# Shaping a minibinder against molybdenum hydroxylase

The surface this binder covers combines an exposed strand edge, a largely hydrophobic helix face and the loops beside them. It belongs to a molybdenum hydroxylase from the Terrabacteria group, and the sequence may represent just one domain.

Target sequence: MKPDVFIAATLRKRTPDYDTSWAPLVIGLGPGIEAGKHAHVVIETKRGHYLGRLIHQGEAIANTGIPGSIGGVDKDRVLRAPQAGVTRNLHGIGDLVAAGDVILTVDGQPVKTLIPGVVRGLIADGFNVKKGQKLGDVDPRGDADYTRTISDKGRTIAGGVLESILAHFAKQNI

Starting binder, 72 residues: MKYRTIEMKLDNGTKIEIIGPGDISDEELADEIDNASNDEPFKPKDESVQITIEHQIEIMITHLIKKYLNKQ

Predicted structure:
């Protein structure tokens, strides 16, 4: 049974298994989805000026794979293993930390944050890691609420989806 | 990550189908939609579960549809 609106609320880098025949309105998110083929509307997902725009032809802006700057401290926010070994976590995701705090150890060797902030990502406790492996990161904006609430990106993309639905139904009132 | 389909039927009979992350239960998703509608933080049952951008989008889309489209 076909829906009236189909929303692919995914950001996966996969060829869509859906197309515009699946519903009168098919909405996709981000690059890798062609408006006019897979979806009637594609929502822009790249942070910045175009985030949340509706795309009726073509694709959204491709992901670069490079993390954006957060608070101007890109490289310093990443926690990396100083050696191979087993992790022992001293902090968790959402914790506020100060510069120099030990976030976890790898076989007893401390992994300190260079910056203050909120632990945004962290590898599982008791995990075997290799030297140089990314263990997590610290968000210098320092607000634990960011890990537990809807982000500007999430809210803006959802707003684009709502706009698409409203525009679709407005056309049907001719 | 595993994905699942959620179906919504609006009071006017409109059917909406949403594909989103399947690593939280339907009950947990409903709880998080309620939290978002009340401007409350996420409260995942398993504290090791991270609420990703995909979760946020699905939660917010569902909230907005229920709040603004289902009253018409």
């Amino acid at each position: 049974m076909k829906p009236d609106v189909f929303i692919a609320a995914t950001l996966r880098k996969r060829t869509p298994d859906y197309d515009t025949s699946w519903a009168p309105l098919v909405i996709g998110l981000g690059p890798g989805i062609e408006a006019g083929k897979h979806a009637h509307v594609v929502i822009e997902t790249k942070r910045g000026h175009y985030l949340g725009r509706l795309i009726h032809q073509g694709e959204a802006i491709a992901n670069t794979g490079i993390p954006g700057s957060i608070g101007g401290v890109d490289k310093d926010r990443v926690l990396r293993a100083p050696q191979a070994g087993v992790t022992r976590n001293l902090h968790g995701i959402g914790d506020l930390v100060a510069a120099g705090d030990v976030i976890l150890t790898v076989d007893g060797q401390p992994v300190k944050t260079l910056i203050p902030g909120v632990v945004r990502g962290l590898i599982a406790d008791g995990f075997n890691v290799k030297k140089g492996q990314k263990l997590g990161d610290v968000d210098p904006r320092g607000d634990a609420d960011y890990t537990r609430t809807i982000s500007d990106k999430g809210r803006t993309i959802a707003g684009g989806v709502l706009e698409s639905i409203l525009a679709h139904f407005a056309k049907q009132n001719i | 990550m595993k994905y699942r389909t959620i179906e919504m039927k609006l009071d006017n009979g409109t059917k909406i189908e949403i594909i989103g992350p399947g690593d939280i239960s339907d009950e947990e998703l409903a709880d998080e939609i309620d939290n978002a509608s009340n401007d409350e933080p996420f409260k995942p049952k398993d504290e090791s579960v991270q609420i990703t951008i995909e979760h946020q989008i699905e939660i917010m889309i569902t909230h907005l549809i229920k709040k603004y489209l289902n009253k018409q």

Every structure and outcome here comes from prediction, not from measurement. Each variant is built from the working design, the best so far, and compared with it. Residues belong to the binder unless marked as the target's.

## p.Glu17Asp + p.Glu54Phe + p.Leu69Met

Problem: Strand residue Glu17 lies against target Pro3 and Phe6. In the second helix, Glu54 hydrogen-bonds to the target's Leu11 backbone, and Leu69 meets target Leu162, Ile165 and Leu166. What happens when all three change?

Solution: Affinity is expected to be greatly reduced. The binder shifts, Asp17 loses target Phe6, and Met69 trades target Leu166 for Phe169. Phe54 touches more residues but loses the hydrogen bond, which may contribute.

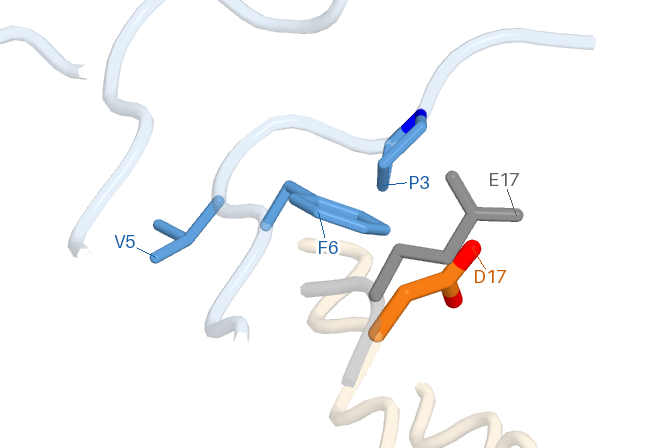
The p.Glu17Asp change, old side chain gray and new orange, beside target Pro3, Val5 and Phe6 in blue. Only one of the repeated predictions is pictured each time, with dashes for its possible hydrogen bonds; the description keeps to bonds found in a majority of the models.

## p.Glu17Asp + p.Phe42His + p.Tyr68Trp

Problem: Glu17 reaches target Phe6, loop residue Phe42 rests on target Arg148, Thr149 and Ile150, and Tyr68 has no lasting contact. How do a shorter acid and different rings fare?

Solution: They are expected to reduce affinity. Asp17 again misses target Phe6, and neither new ring holds a contact. Histidine may be too small and polar to replace Phe42.

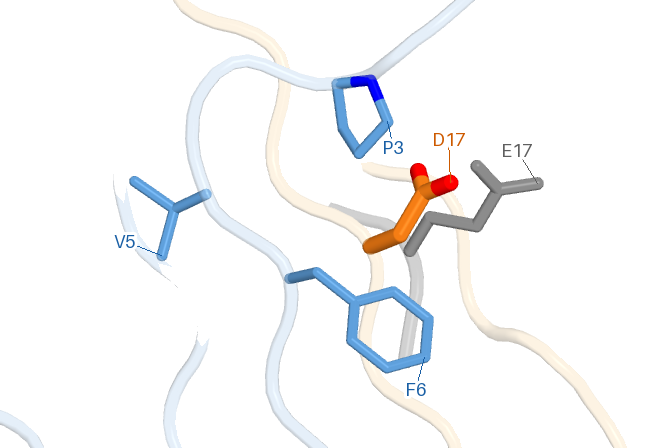
The p.Glu17Asp change near target Pro3, Val5 and Phe6, with the old binder overlaid on the new pose.

## p.Glu17Phe + p.Ile19Leu

Problem: Glu17 and Ile19 pair with the target's strand through their backbones, and both touch target Phe6. What follows from a ring and a differently branched chain?

Solution: This pair is expected to enhance affinity, and it enters the working design. Backbone pairing persists, Leu19 adds target Thr10, and Ile16 gains target Ile7. Phe17 plausibly suits the target's nonpolar Pro3 and Phe6 better than an acid, though neither change is tested alone.

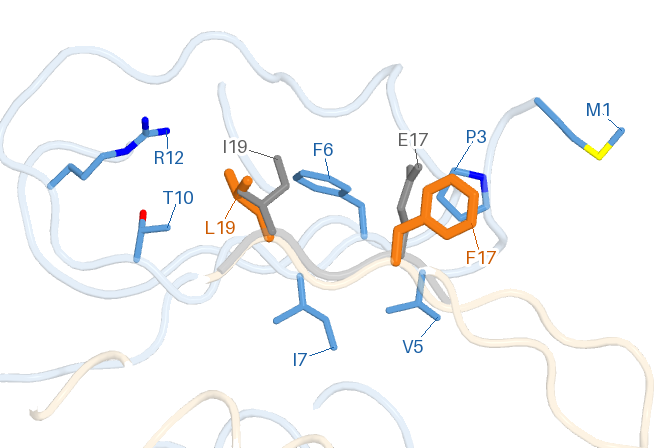
The p.Glu17Phe + p.Ile19Leu changes with target Pro3, Phe6, Ile7 and Thr10.

## p.Gln50Leu + p.Leu69Asn

Problem: Loop residue Gln50 touches target Ile93, while Leu69 lies on the target's helix. What if their polarities are exchanged?

Solution: A large reduction in affinity is expected. The binder cannot be placed reliably, so its contacts are unknown. Asparagine is probably a poor partner for that hydrophobic helix face.

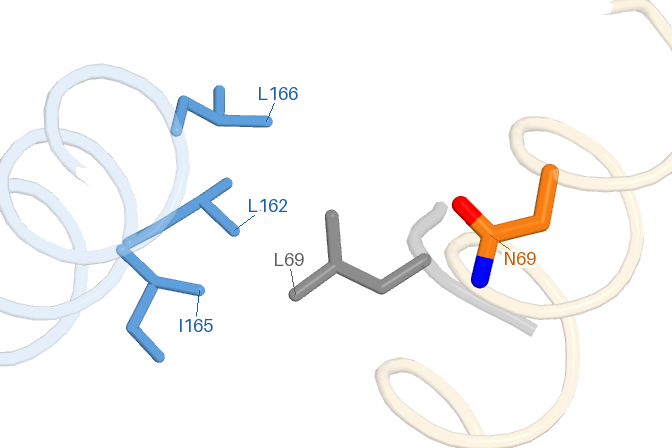
The p.Leu69Asn change near target Leu162, Ile165 and Leu166, with the variant overlaid on the earlier pose.

## p.Phe42Gln + p.Gln50Asn + p.Ile53Asp

Problem: Phe42 covers target Arg148 through Ile150, Gln50 meets target Ile93, and helix residue Ile53 touches target Leu11 and Lys153. What do polar replacements bring?

Solution: The variant is expected to reduce affinity. Asp53 forms a salt bridge with target Lys153, as does Glu54 with target Arg12, but Gln42 keeps only a hydrogen bond and Asn50 merely grazes the surface. Lost packing apparently outweighs the new charge pairs.

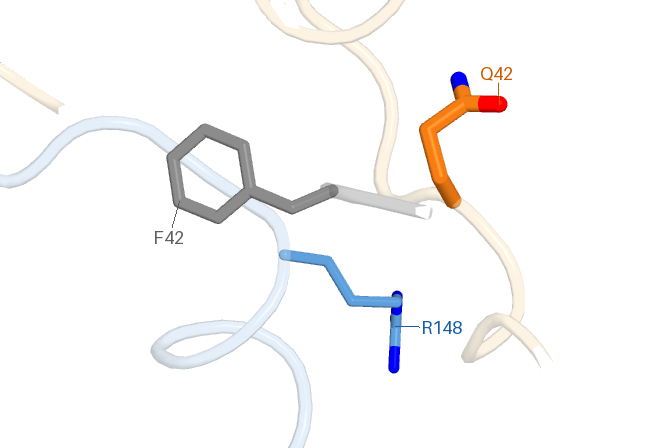
The p.Phe42Gln change beside target Arg148, with the old binder overlaid on the new pose.

## p.Phe17Tyr + p.Phe42Gln + p.Ile61Tyr

Problem: Phe17 contacts target Pro3 and Phe6, and Phe42 the target's Arg148 loop. Helix residue Ile61 sits among target Ile7, Ala158 and Val161. How are two tyrosines and a glutamine received?

Solution: Together they are expected to reduce affinity sharply. Tyr17 keeps its partners, Gln42 nearly lets go, and Tyr61 adds target Ala9. The binder shifts and Glu54 loses its hydrogen bond, perhaps because Tyr61 is too bulky.

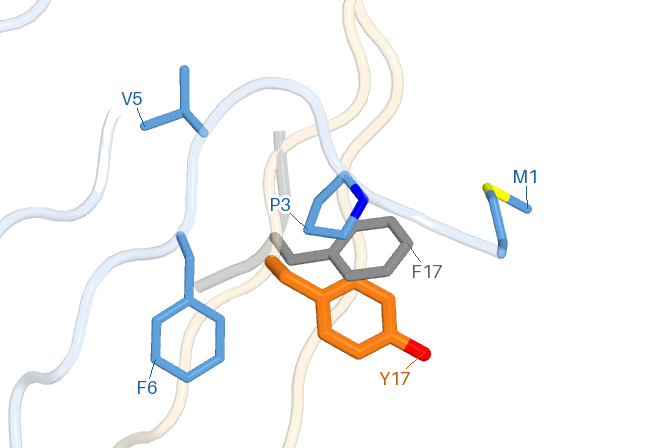
The p.Phe17Tyr change with target Pro3, Val5 and Phe6.

## p.Tyr3Trp + p.Lys15Arg

Problem: On the binder's strands, Tyr3 touches target Thr10 and Arg12, and Lys15 touches target Met1 and Pro3. Do larger side chains matter here?

Solution: Predicted affinity is essentially unchanged, so the working design stays. Trp3 adds target Arg14 and Arg15 bonds to the target's Lys2 backbone, while Ile16 loses target Ile7. These effects may cancel.

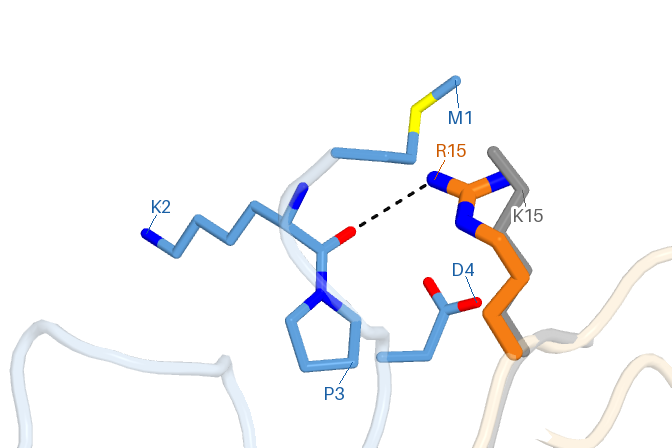
The p.Lys15Arg change with target Met1, Lys2, Pro3 and Asp4.

## p.Phe17Leu + p.Asp39Gly + p.Leu69Pro

Problem: Phe17 meets target Pro3 and Phe6, loop residue Asp39 has no stable partner, and Leu69 meets the target's helix. What does this combination do?

Solution: It is expected to reduce affinity greatly. The binder sits differently, with Leu17 retaining its partners but Gly39 and Pro69 holding none. Proline lacks a backbone amide hydrogen and may distort the helix end.

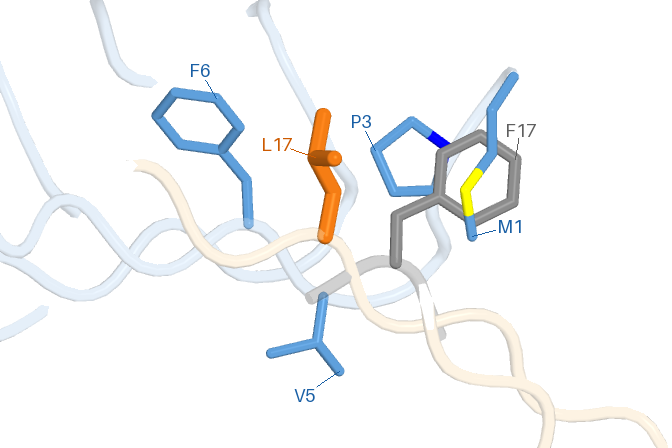
The p.Phe17Leu change with target Pro3, Val5 and Phe6.

## p.Gln50Met + p.Glu54Asn

Problem: Gln50 leans on target Ile93, and Glu54 on target Thr10 and Leu11. How do methionine and asparagine compare?

Solution: Much lower affinity is expected. Met50 moves to target Gly121, while Asn54 keeps the hydrogen bond but loses target Thr10. Lys15, Leu19 and Ile59 also shed contacts, suggesting a widely loosened fit.

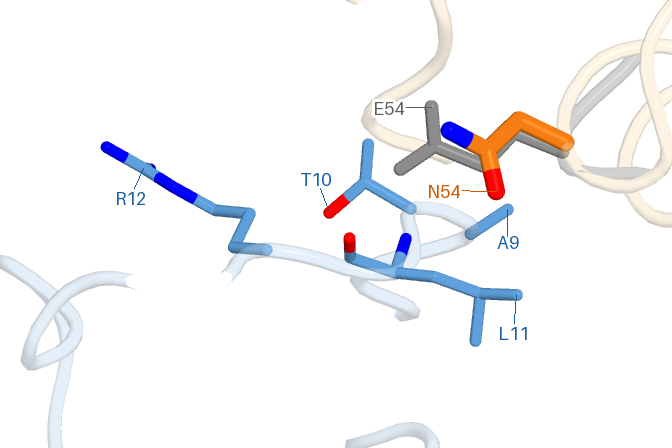
The p.Glu54Asn change with target Thr10, Leu11 and Arg12.

## p.Phe17Leu + p.Glu54Arg + p.Leu69Gln

Problem: Phe17 lies by target Phe6, Glu54 by target Thr10 and Leu11, and Leu69 on the target's helix. Where do these replacements, including a charge reversal, lead?

Solution: They are expected to reduce affinity steeply. Arg54 bonds to the backbones of target Thr10 and Leu11, but the binder shifts, Gln69 disengages, and Phe42 loses target Thr149 and Ile150. Lost hydrophobic contact is a likely cause.

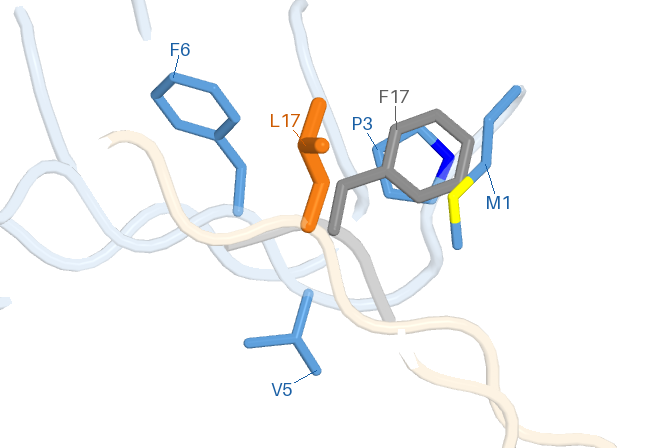
The p.Phe17Leu change beside target Met1, Pro3 and Phe6.

## p.Phe17Leu + p.Pro21Lys

Problem: Phe17 covers target Pro3 and Phe6, while Pro21, further along the strand, only brushes target Ala9. What comes of replacing both rings?

Solution: Reduced affinity is expected. Leu17 keeps its partners and Lys21 skims target Thr10. Other contacts are both gained and lost, leaving no clear explanation.

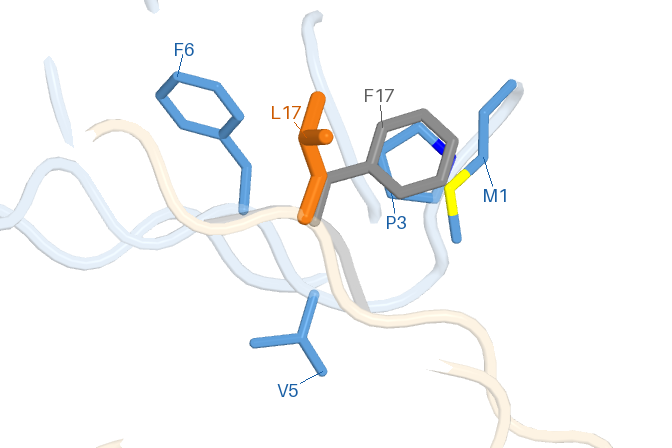
The p.Phe17Leu change near target Pro3, Val5 and Phe6.

## p.Tyr3Glu + p.Leu64Ile + p.Leu69Gln

Problem: Tyr3 touches target Thr10 and Arg12. Leu64 meets target Ala158 and Leu162, on the helix that Leu69 also contacts. How does the interface respond?

Solution: These changes are expected to reduce affinity severely. Glu3 loses target Arg12, Ile64 loses target Ala158, Gln69 holds no contact, and Ile65 leaves target Ile165. The helices seem to mesh less well.

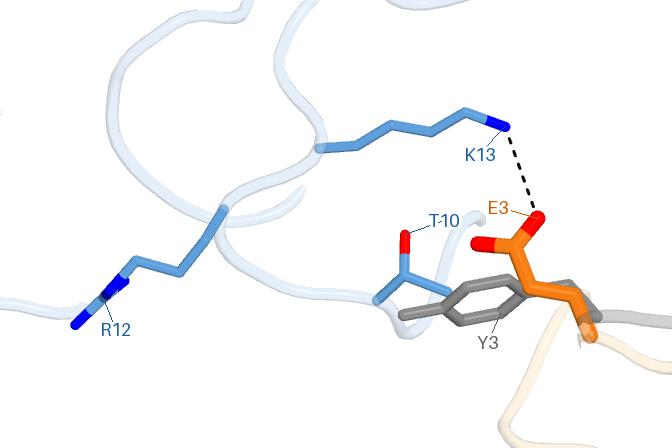
The p.Tyr3Glu change with target Thr10, Arg12 and Lys13.

## p.Lys15Thr + p.Asn35Arg + p.Gln50Ile

Problem: Lys15 pairs through its backbone with target Asp4 and Val5, Asn35 in the first helix has no regular partner, and Gln50 touches target Ile93. What do these substitutions bring?

Solution: The variant is expected to enhance affinity and becomes the working design. Thr15 adds hydrogen bonds to target Asp4, Ile50 stays against target Ile93, and Arg35 has no lasting contact. Threonine's preference for strands and a better hydrophobic match at position 50 may both help.

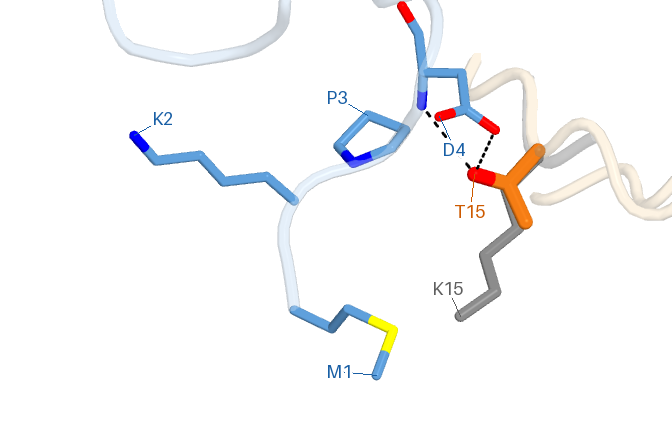
The p.Lys15Thr change with target Met1, Pro3 and Asp4.

## p.Ile18Thr + p.Asp39Ser + p.Glu40Ile

Problem: Strand residue Ile18 contacts target Ile7, Asp39 now forms a salt bridge with target Arg155, and Glu40 grazes target Arg148 and Thr149. What if all three are replaced?

Solution: Affinity is expected to be reduced, despite new contacts from Ser48 and Ile50. Thr18 still meets target Ile7, but Ser39 and Ile40 only brush target Arg148. The missing salt bridge and a more polar position 18 are plausible costs.

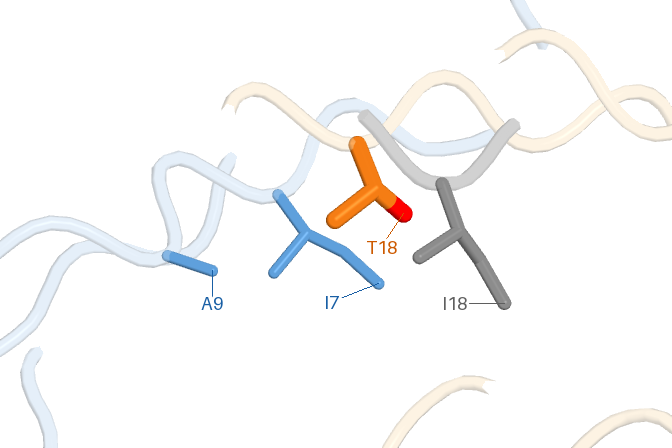
The p.Ile18Thr change with target Ile7 and Ala9.

## p.Phe42Leu + p.Gln56Lys + p.Lys66Arg

Problem: Phe42 spans target Arg148 through Ile150, helix residue Gln56 hydrogen-bonds to target Ser151, and Lys66 has no stable contact. Which way does this variant go?

Solution: It is expected to reduce affinity. Leu42 retains only target Arg148, Lys56 bonds instead to the backbones of target Tyr146 and Thr149, and Arg66 stays free. Thinner loop packing and the loss of Asp39's salt bridge may be responsible.

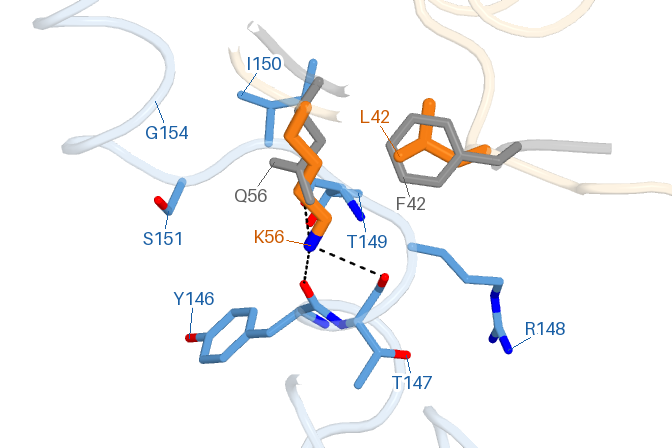
The p.Phe42Leu + p.Gln56Lys changes with target Tyr146, Arg148, Thr149, Ile150 and Ser151.

## What this target wants

The best design carries p.Lys15Thr + p.Glu17Phe + p.Ile19Leu + p.Asn35Arg + p.Gln50Ile, which together are expected to enhance affinity greatly over the start.

Final sequence: MKYRTIEMKLDNGTTIFILGPGDISDEELADEIDRASNDEPFKPKDESVIITIEHQIEIMITHLIKKYLNKQ

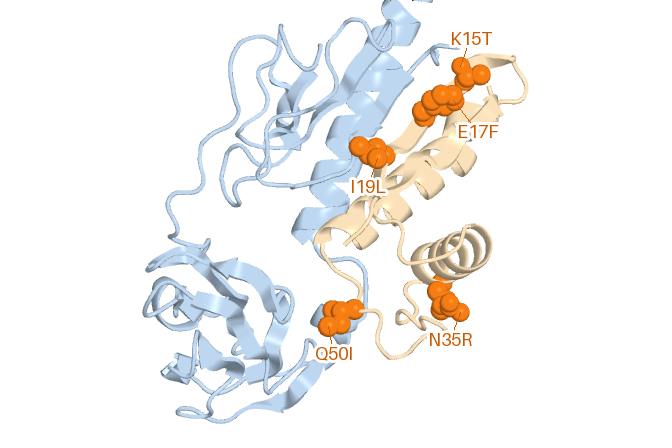
The final complex, target pale blue and binder pale orange, with side chains that differ from the start as orange spheres.

The predictions favor a strand paired with target Asp4 through Ala9, carrying hydrogen-bonding Thr15, aromatic Phe17, and aliphatic Ile18 and Leu19. Beside it, they favor hydrophobic Ile61, Leu64, Ile65 and Leu69 against the target's helix. Around these, Phe42 covers the target's Arg148 loop and Ile50 meets target Ile93, while Asp39, Glu54 and Gln56 make polar links to target Arg155, the Leu11 backbone and Ser151, respectively.

Every variant that replaces Phe42, Glu54 or Leu69 has lower predicted affinity, although none of those changes is tested alone. The predictions argue for keeping these residues, for caution with bulk at position 61, and against trading hydrophobic packing for extra salt bridges or hydrogen bonds.